Redesigning a nanobody against a bacterial dehydratase

The target is 3-hydroxyacyl-[acyl-carrier-protein] dehydratase from Caldimonas brevitalea.

Target sequence: MPALLATPVLLVEQDGYNATAALDVHADEPVLSGHYPGFAVLPGVCVIDTVRRAAQLCRPADAQHGVFDTVESARFLEPVFPGDRMRITLRWEPGREGDGWRCTGAVTVEDGKVATIRLRYRVSEVCQ

Starting nanobody, numbered sequentially along the chain: QVQLVESGGGSVQAGGSLRLSCAASGKIYLISVMGWFRQAPGKEREGVAALRIRFGSAYYADSVKGRFTVSLDNAKNTVYLQMNSLKPEDTALYYCAALVVTGDIYVSASNYDYWGQGTQVTVSA

Co-folded model of the target and the binder:
């Protein structure tokens, strides 16, 4: 699946099931090229996709073969603007009843909470 | 519901200064961002400055960086736009706007949720 933002996600640090990632939102991003003058707000789907990309970079060893399934929830508290640096704090945990994995990403800008995205991963069918 | 009332517009010579005010009332706790927009005759409305109410972060259009400053007086629920080193091209009707972000949905940033009626700024050469 192609990334919605051209700017890469950078993995800042990882410690087991926890990680921190970041993405600088540039005004040049194609998704922000609108015809309405003013301060564009980053679409919520771009925030979700950023968390998904960050989760991909930091899968723990025992979830390496997990397959992204769905976005379980997405909650937005503040907009994201061009010039912002999104910092994503990720936590991986086993899914309910041991069925796959869940990754929760908390997105902040300047230490203020912007969004919380929860991703579900299912178990790979590779059995050997 | 949120209501916004601008004031402080007027006429000034190039190089001068003005301070615009935007007083917010109603359910102001819903506001995530207050912004300033402007529209000159025959042009599309453009963003000038925006302030995150909860974090204090400010954003500026390139054309006004270093000359304009946005700030908040929490006690009065009022956002200010200090405009220094004004140029004739700053002449426009200036609007205050408020953006509400709830936990469920927000849509395109092309439309803030609440708007004031505008205050005119005229800068003579």
């Amino acid at each position: 699946m192609p990334a919605l933002l051209a700017t890469p996600v950078l993995l800042v640090e990882q410690d087991g099931y926890n990680a921190t990632a970041a993405l600088d939102v540039h005004a040049d991003e194609p998704v922000l090229s609108g015809h309405y003058p003013g301060f564009a707000v980053l679409p919520g789907v771009c925030v979700i996709d950023t968390v998904r990309r960050a989760a991909q970079l930091c899968r723990p060893a025992d979830a390496q073969h997990g397959v992204f399934d769905t976005v379980e929830s997405a909650r937005f508290l503040e907009p994201v603007f061009p010039g912002d640096r999104m910092r994503i704090t990720l936590r991986w945990e086993p899914g309910r009843e041991g069925d796959g994995w869940r990754c929760t990403g908390a997105v902040t800008v300047e230490d203020g909470k912007v969004a919380t995205i929860r991703l579900r991963y299912r178990v790979s069918e590779v059995c050997q | 519901q949120v209501q916004l009332v601008e004031s402080g517009g007027g006429s000034v010579q190039a190089g001068g200064s003005l301070r615009l005010s935007c007083a917010a009332s109603g359910k102001i706790y819903l506001i995530s961002v207050m912004g300033w927009f402007r529209q000159a005759p025959g042009k599309e409305r453009e963003g000038v400055a925006a302030l995150r109410i909860r974090f204090g972060s400010a954003y500026y259009a390139d054309s006004v960086k270093g000359r304009f400053t946005v700030s908040l007086d929490n006690a009065k629920n009022t956002v200010y736009l200090q405009m220094n080193s004004l140029k004739p091209e700053d002449t426009a009707l200036y609007y205050c706007a408020a953006l509400v972000v709830t936990g469920d949905i927000y849509v395109s940033a092309s439309n803030y949720d609440y708007w004031g009626q505008g205050t005119q700024v005229t800068v003579s050469a």

However plausible they look, the structures and binding effects described here are computed predictions, not measurements.

1. Is predicted binding lost with R52N, S57F and G103I? Yes, it falls far below that of the starting design, which remains the baseline. In the binder's CDR2, Arg52 forms salt bridges with target Glu78 and Asp84, hydrogen-bonds to the backbone of Pro79 and rests against Phe81. Binder Ser57 hydrogen-bonds to target Glu110, and Gly103 in CDR3 pairs backbones with target Phe76. The mutant cannot be placed reliably on the target. Losing polar partners for the acidic residues may be the cause, but no single replacement can be blamed.

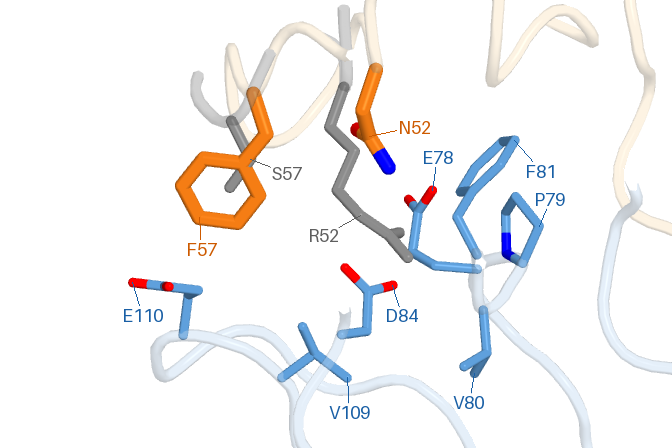
R52N and S57F near target Glu78, Asp84 and Glu110, with old side chains gray, new ones orange and target residues blue. Dashes in these pictures mark polar contacts in a single prediction; the discussion ignores those that don't recur across predictions.

2. True or false: relative to the baseline, Y106Q is expected to favor binding. False; predicted binding is about the same, and the baseline stands. Tyr106 in CDR3 lies against target Val41, Gly44 and Phe76, whereas glutamine only grazes Gly44. Binder Ala109 gains contact with target Pro43, which may offset the missing ring.

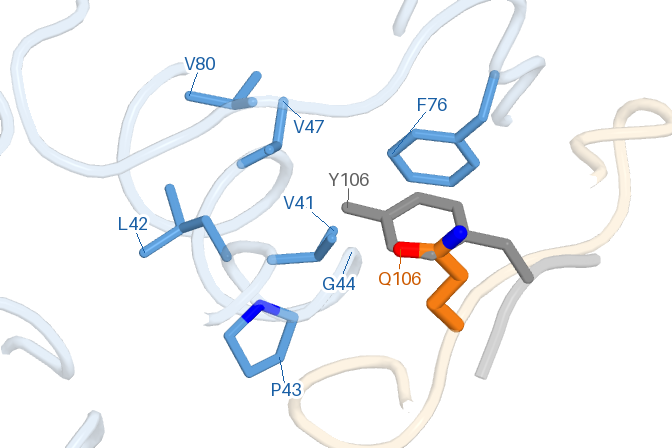
Y106Q among target Val41, Pro43, Gly44 and Phe76.

3. Verdict on R52S, T102D and A109V? Strongly detrimental in the prediction, so none is kept. In CDR3, Thr102 and Ala109 only brush target Phe76 and Val41, respectively. No trustworthy pose emerges for the mutant. Serine lacks the reach and charge behind binder Arg52's salt bridges, making it a likely culprit, though its effect is not isolated.

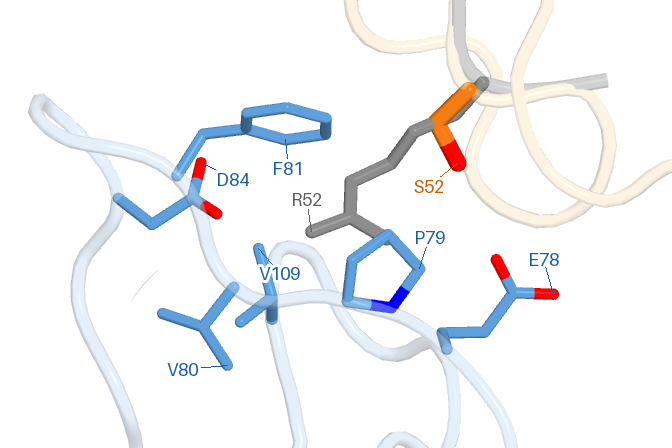
R52S near target Glu78, Phe81 and Asp84, with the mutant laid onto the baseline's pose.

4. Is predicted binding lost with S32A, Y59R and N111D? No, it improves, and this mutant becomes the baseline. Tyr59 in CDR2 sits against target Phe39 and Phe81 and hydrogen-bonds to Asp84. Arginine keeps both aromatic contacts and bonds instead to the backbone of target Gly38 and Pro82. Ala32 in CDR1, like the serine before it, hardly meets the target, and Asp111 in CDR3 just reaches target Tyr36. Binder Arg54 now engages target Leu77 and Glu78, while binder Arg52 loses its bridge to Glu78. Arg59's long stem and polar tip may suit this aromatic patch edged with backbone carbonyls, but the gain belongs to the three replacements together.

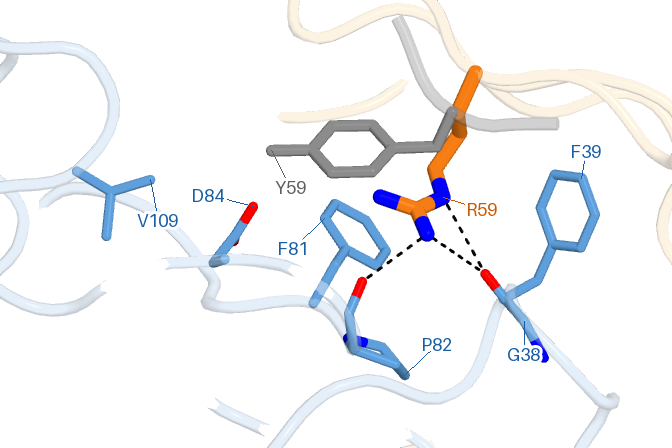
Y59R beside target Gly38, Phe39, Phe81 and Pro82.

5. True or false: R54K, F55Y and R59W are expected to improve on the baseline. False; predicted binding is far worse, and the baseline stays. In CDR2, Lys54 gives up arginine's salt bridge to target Glu78 and its bond to the Leu77 backbone. Binder Tyr55 still meets target Glu78 and Gly112 but not Glu110, which also loses its bond from binder Ser57. Binder Trp59 retains only target Phe81. The combined loss of polar contacts probably explains the drop.

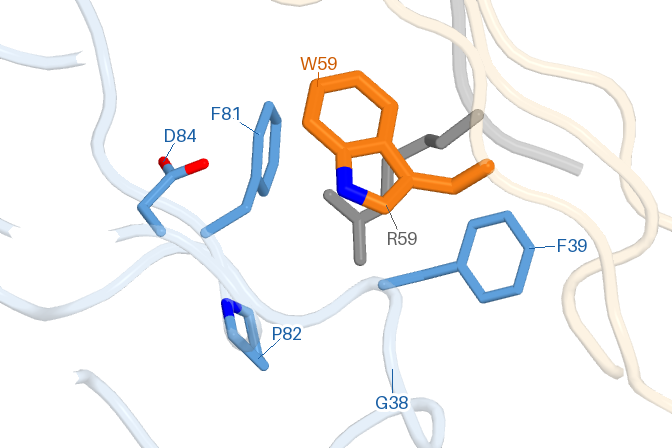
R59W beside target Gly38, Phe39, Phe81 and Pro82.

6. Verdict on V107P? Neutral as modelled, and it is not carried forward. Val107 in CDR3 leans on target Phe76, while proline merely skims Pro43 and Gly44. New hydrogen bonds may compensate, one from binder Arg45 to target Tyr36 and one from binder Tyr106 to the backbone of target Leu42.

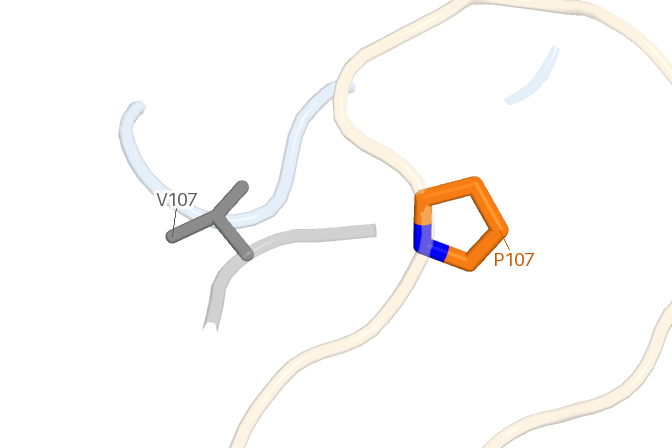
V107P, with the old binder laid onto the new pose and no target residue close enough to draw.

7. Is predicted binding lost with R54G? Yes, it declines steeply, so the baseline keeps Arg54. Glycine has no side chain to pair with target Glu78 or reach the Leu77 backbone. Binder Phe55 and Ser57 also let go of target Glu110, and binder Val101 leaves target Glu78. This lone replacement suggests that the arginine both complements the target's charge and helps seat the surrounding loops.

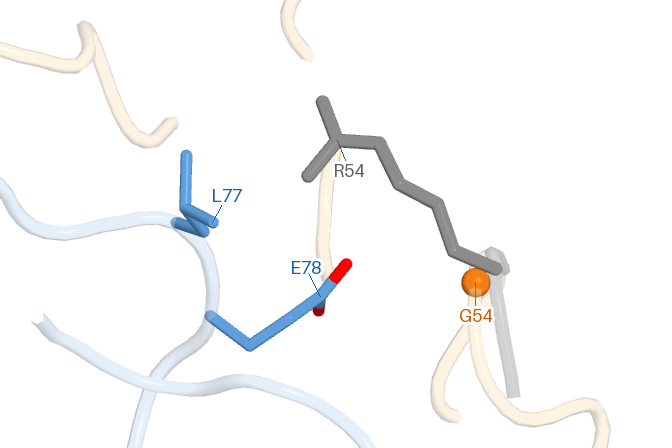
R54G next to target Leu77 and Glu78.

8. True or false: A50V, R52D and S57Y are expected to favor binding over the baseline. False; they are predicted to disfavor it heavily and are dropped. In the baseline's CDR2, Ala50 touches target Phe39, Arg52 bridges to target Asp84 and Glu110, and Ser57 bonds to that same glutamate. The mutant's placement is too uncertain to read contacts from. Aspartate would plausibly be repelled by this acidic patch, and the two larger side chains might crowd it.

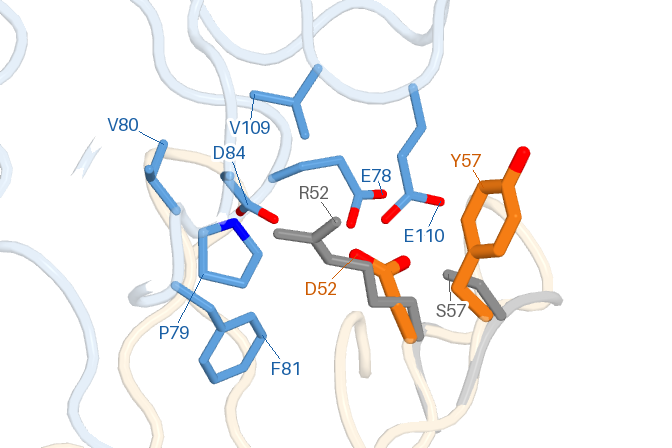
R52D and S57Y near target Glu78, Asp84 and Glu110, with the mutant laid onto the baseline's pose.

9. Verdict on V33I, R54V and F55T? Highly detrimental to predicted binding; the baseline is unchanged. Val33 in CDR1 fits against target Pro79 and Phe81, and binder Phe55 covers target Glu78, Glu110 and Gly112. Without a dependable model of this complex, the cause is uncertain. Still, valine at binder position 54 can no more form a salt bridge than glycine can.

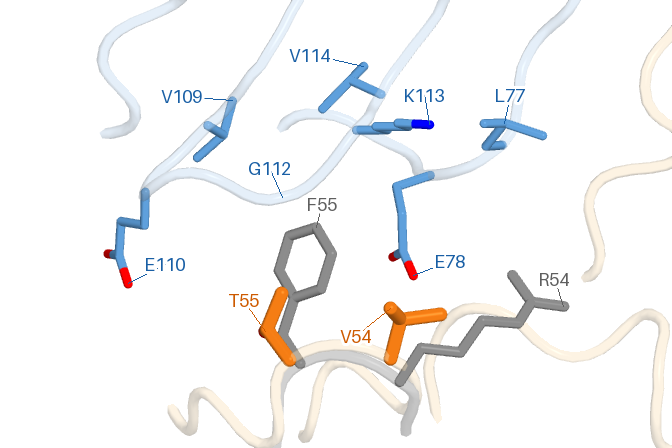
F55T and R54V near target Leu77, Glu78, Glu110 and Gly112.

10. Is predicted binding lost with R52N alone? Yes, it drops sharply, and Arg52 stays in the baseline. Asparagine hydrogen-bonds to target Glu78 but forfeits the bridges to Asp84 and Glu110, the Pro79 backbone bond and the contact with Phe81. Binder Phe55 and Ser57 again part from target Glu110. A short, neutral side chain apparently cannot stand in for a long, positive one here.

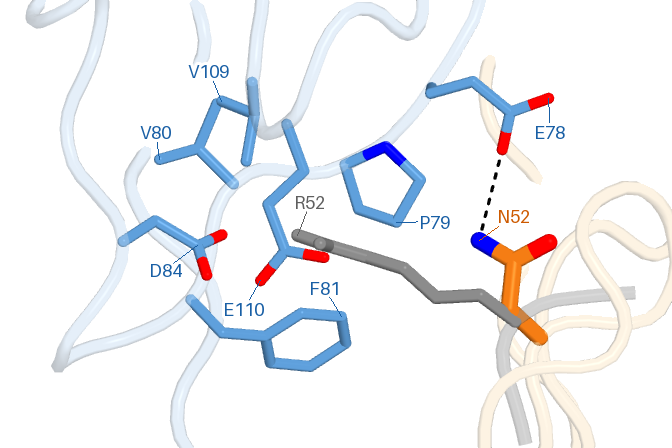
R52N among target Glu78, Pro79, Phe81, Asp84 and Glu110.

11. True or false: relative to the baseline, V107Y is expected to favor binding. False; computed binding is essentially unaffected, so valine stays. Tyrosine loses valine's contact with target Phe76 and finds no lasting partner, while binder Ile105 settles against target Ile48 and Phe76. As with proline, other residues seem able to make up the difference.

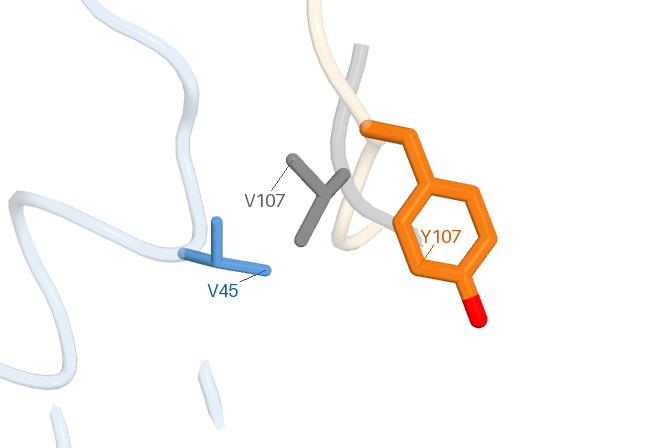
V107Y near target Val45, with the old binder laid onto the new pose.

12. Verdict on R52S, V101I and V107H? Severely detrimental as modelled, and none is retained. In CDR3, Ile101 keeps valine's contacts with target Phe76, Leu77 and Glu78, while binder His107 has no stable partner. Binder Ser52 only grazes target Glu78. Target Glu110 loses binder Phe55 and Ser57, and target Gly38 loses its bond from binder Arg59. A new backbone pairing between binder Ser110 and target Val41 does not rescue the mutant. Given the result for R52N alone, losing Arg52 is the likeliest cause.

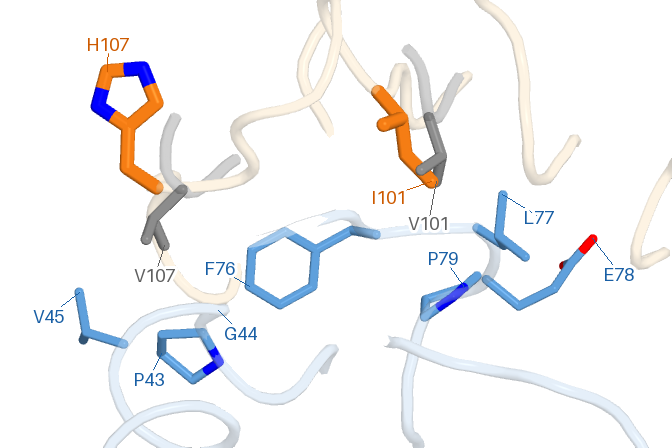
V101I and V107H near target Gly44, Phe76, Leu77 and Glu78.

13. Is predicted binding lost with L99V? No, it strengthens, making this the new baseline. Leu99 in CDR3 touches target Val41 and Pro79, and the shorter valine keeps Pro79. Binder Arg52 regains its bridge to target Glu78, and binder Arg45 bonds to target Tyr36. Binder Gly103 switches its backbone bond from target Phe76 to Arg75, while binder Val101 and Arg54 lose packing against target Phe76 and Glu78, respectively. The smaller side chain may let the loops settle better, though these mixed changes give no clear explanation.

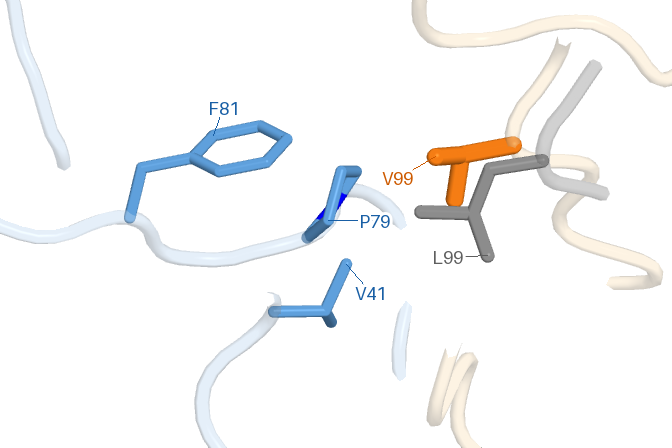
L99V beside target Val41, Pro79 and Phe81.

14. True or false: Y112W is expected to favor binding over the baseline. True; predicted binding improves, and the replacement joins the baseline. Tyr112 in CDR3 lies against target Tyr36 and Phe39 and hydrogen-bonds to the Phe39 backbone. Tryptophan preserves that bond and the Tyr36 contact, and packs against Phe81 in place of Phe39. Its broader ring probably fills this aromatic cluster better.

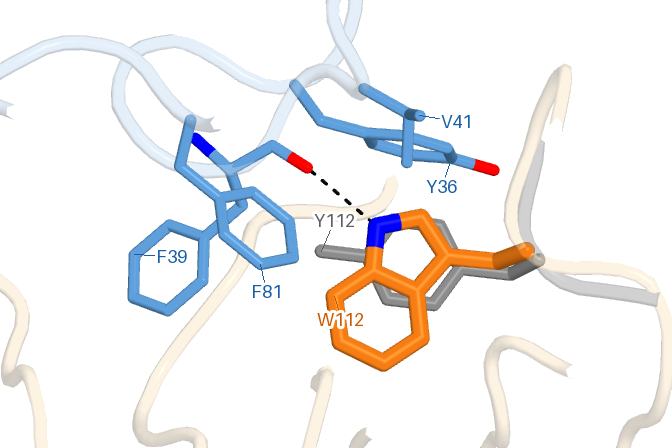
Y112W among target Tyr36, Phe39, Val41 and Phe81.

15. Verdict on D111L? Detrimental to predicted binding, so the baseline holds. Asp111 in CDR3 lightly brushes target His35 and Val41. Leucine makes fuller contact with Val41, and binder Val101 returns to target Phe76. However, binder Ile105 and Tyr106 leave target Ser73, and Tyr106 loses its bond to the backbone of target Glu72. The added hydrophobic contact may come at the cost of shifting CDR3.

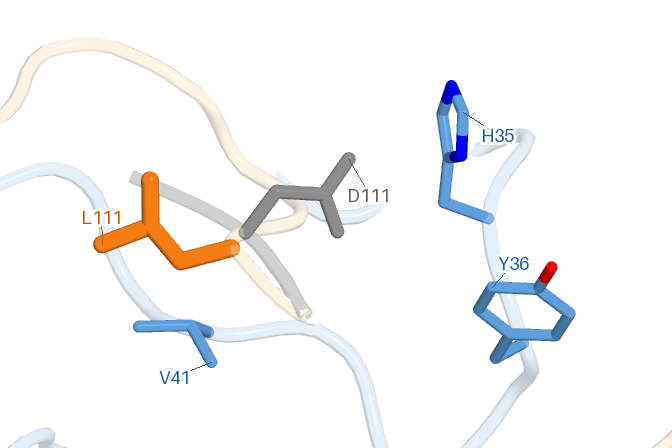
D111L near target His35, Tyr36 and Val41.

The best design overall is mutant 14, which carries S32A, Y59R, L99V, N111D and Y112W. It is predicted to bind far better than the starting nanobody, and its interface is modelled with confidence.

Final sequence: QVQLVESGGGSVQAGGSLRLSCAASGKIYLIAVMGWFRQAPGKEREGVAALRIRFGSARYADSVKGRFTVSLDNAKNTVYLQMNSLKPEDTALYYCAAVVVTGDIYVSASDWDYWGQGTQVTVSA

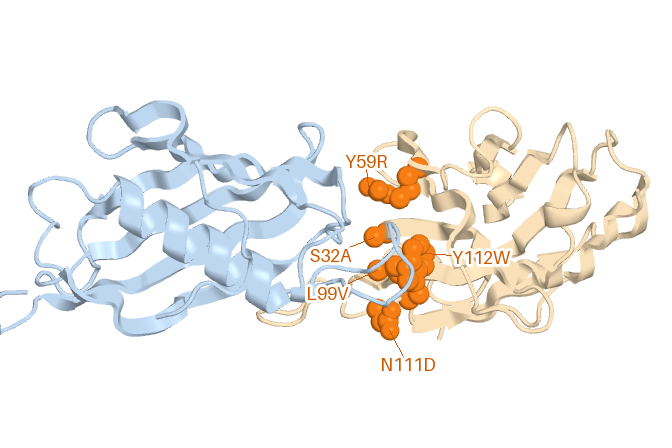
The whole final complex, with the target pale blue, the binder pale orange and side chains that differ from the start as orange spheres.

What does this target want from a binder? The predictions favor long, positive side chains in CDR2, facing the target's acidic Glu78, Asp84 and Glu110. Binder Arg52 and Arg54 have the clearest support, since a lone replacement of either is very costly. Beside them, Phe55 supplies packing and Ser57 a hydrogen bond. Binder Arg59, tested only alongside other replacements, spans target Phe39 and Phe81 and reaches Pro82 and Asp84.

Against the target's Tyr36, Phe39, Val41, Pro79 and Phe81, the predictions favor a large, hydrogen-bonding aromatic at binder position 112 and a compact valine at 99. Binder Val33 and Ala50, with framework Phe37, Arg45 and Trp115, complete that surface. Binder positions 106 and 107 tolerate the replacements tried, without gain. The models argue against shortening or neutralizing Arg52 and Arg54, and against leucine at binder position 111, where a new local contact comes with losses elsewhere in the loop.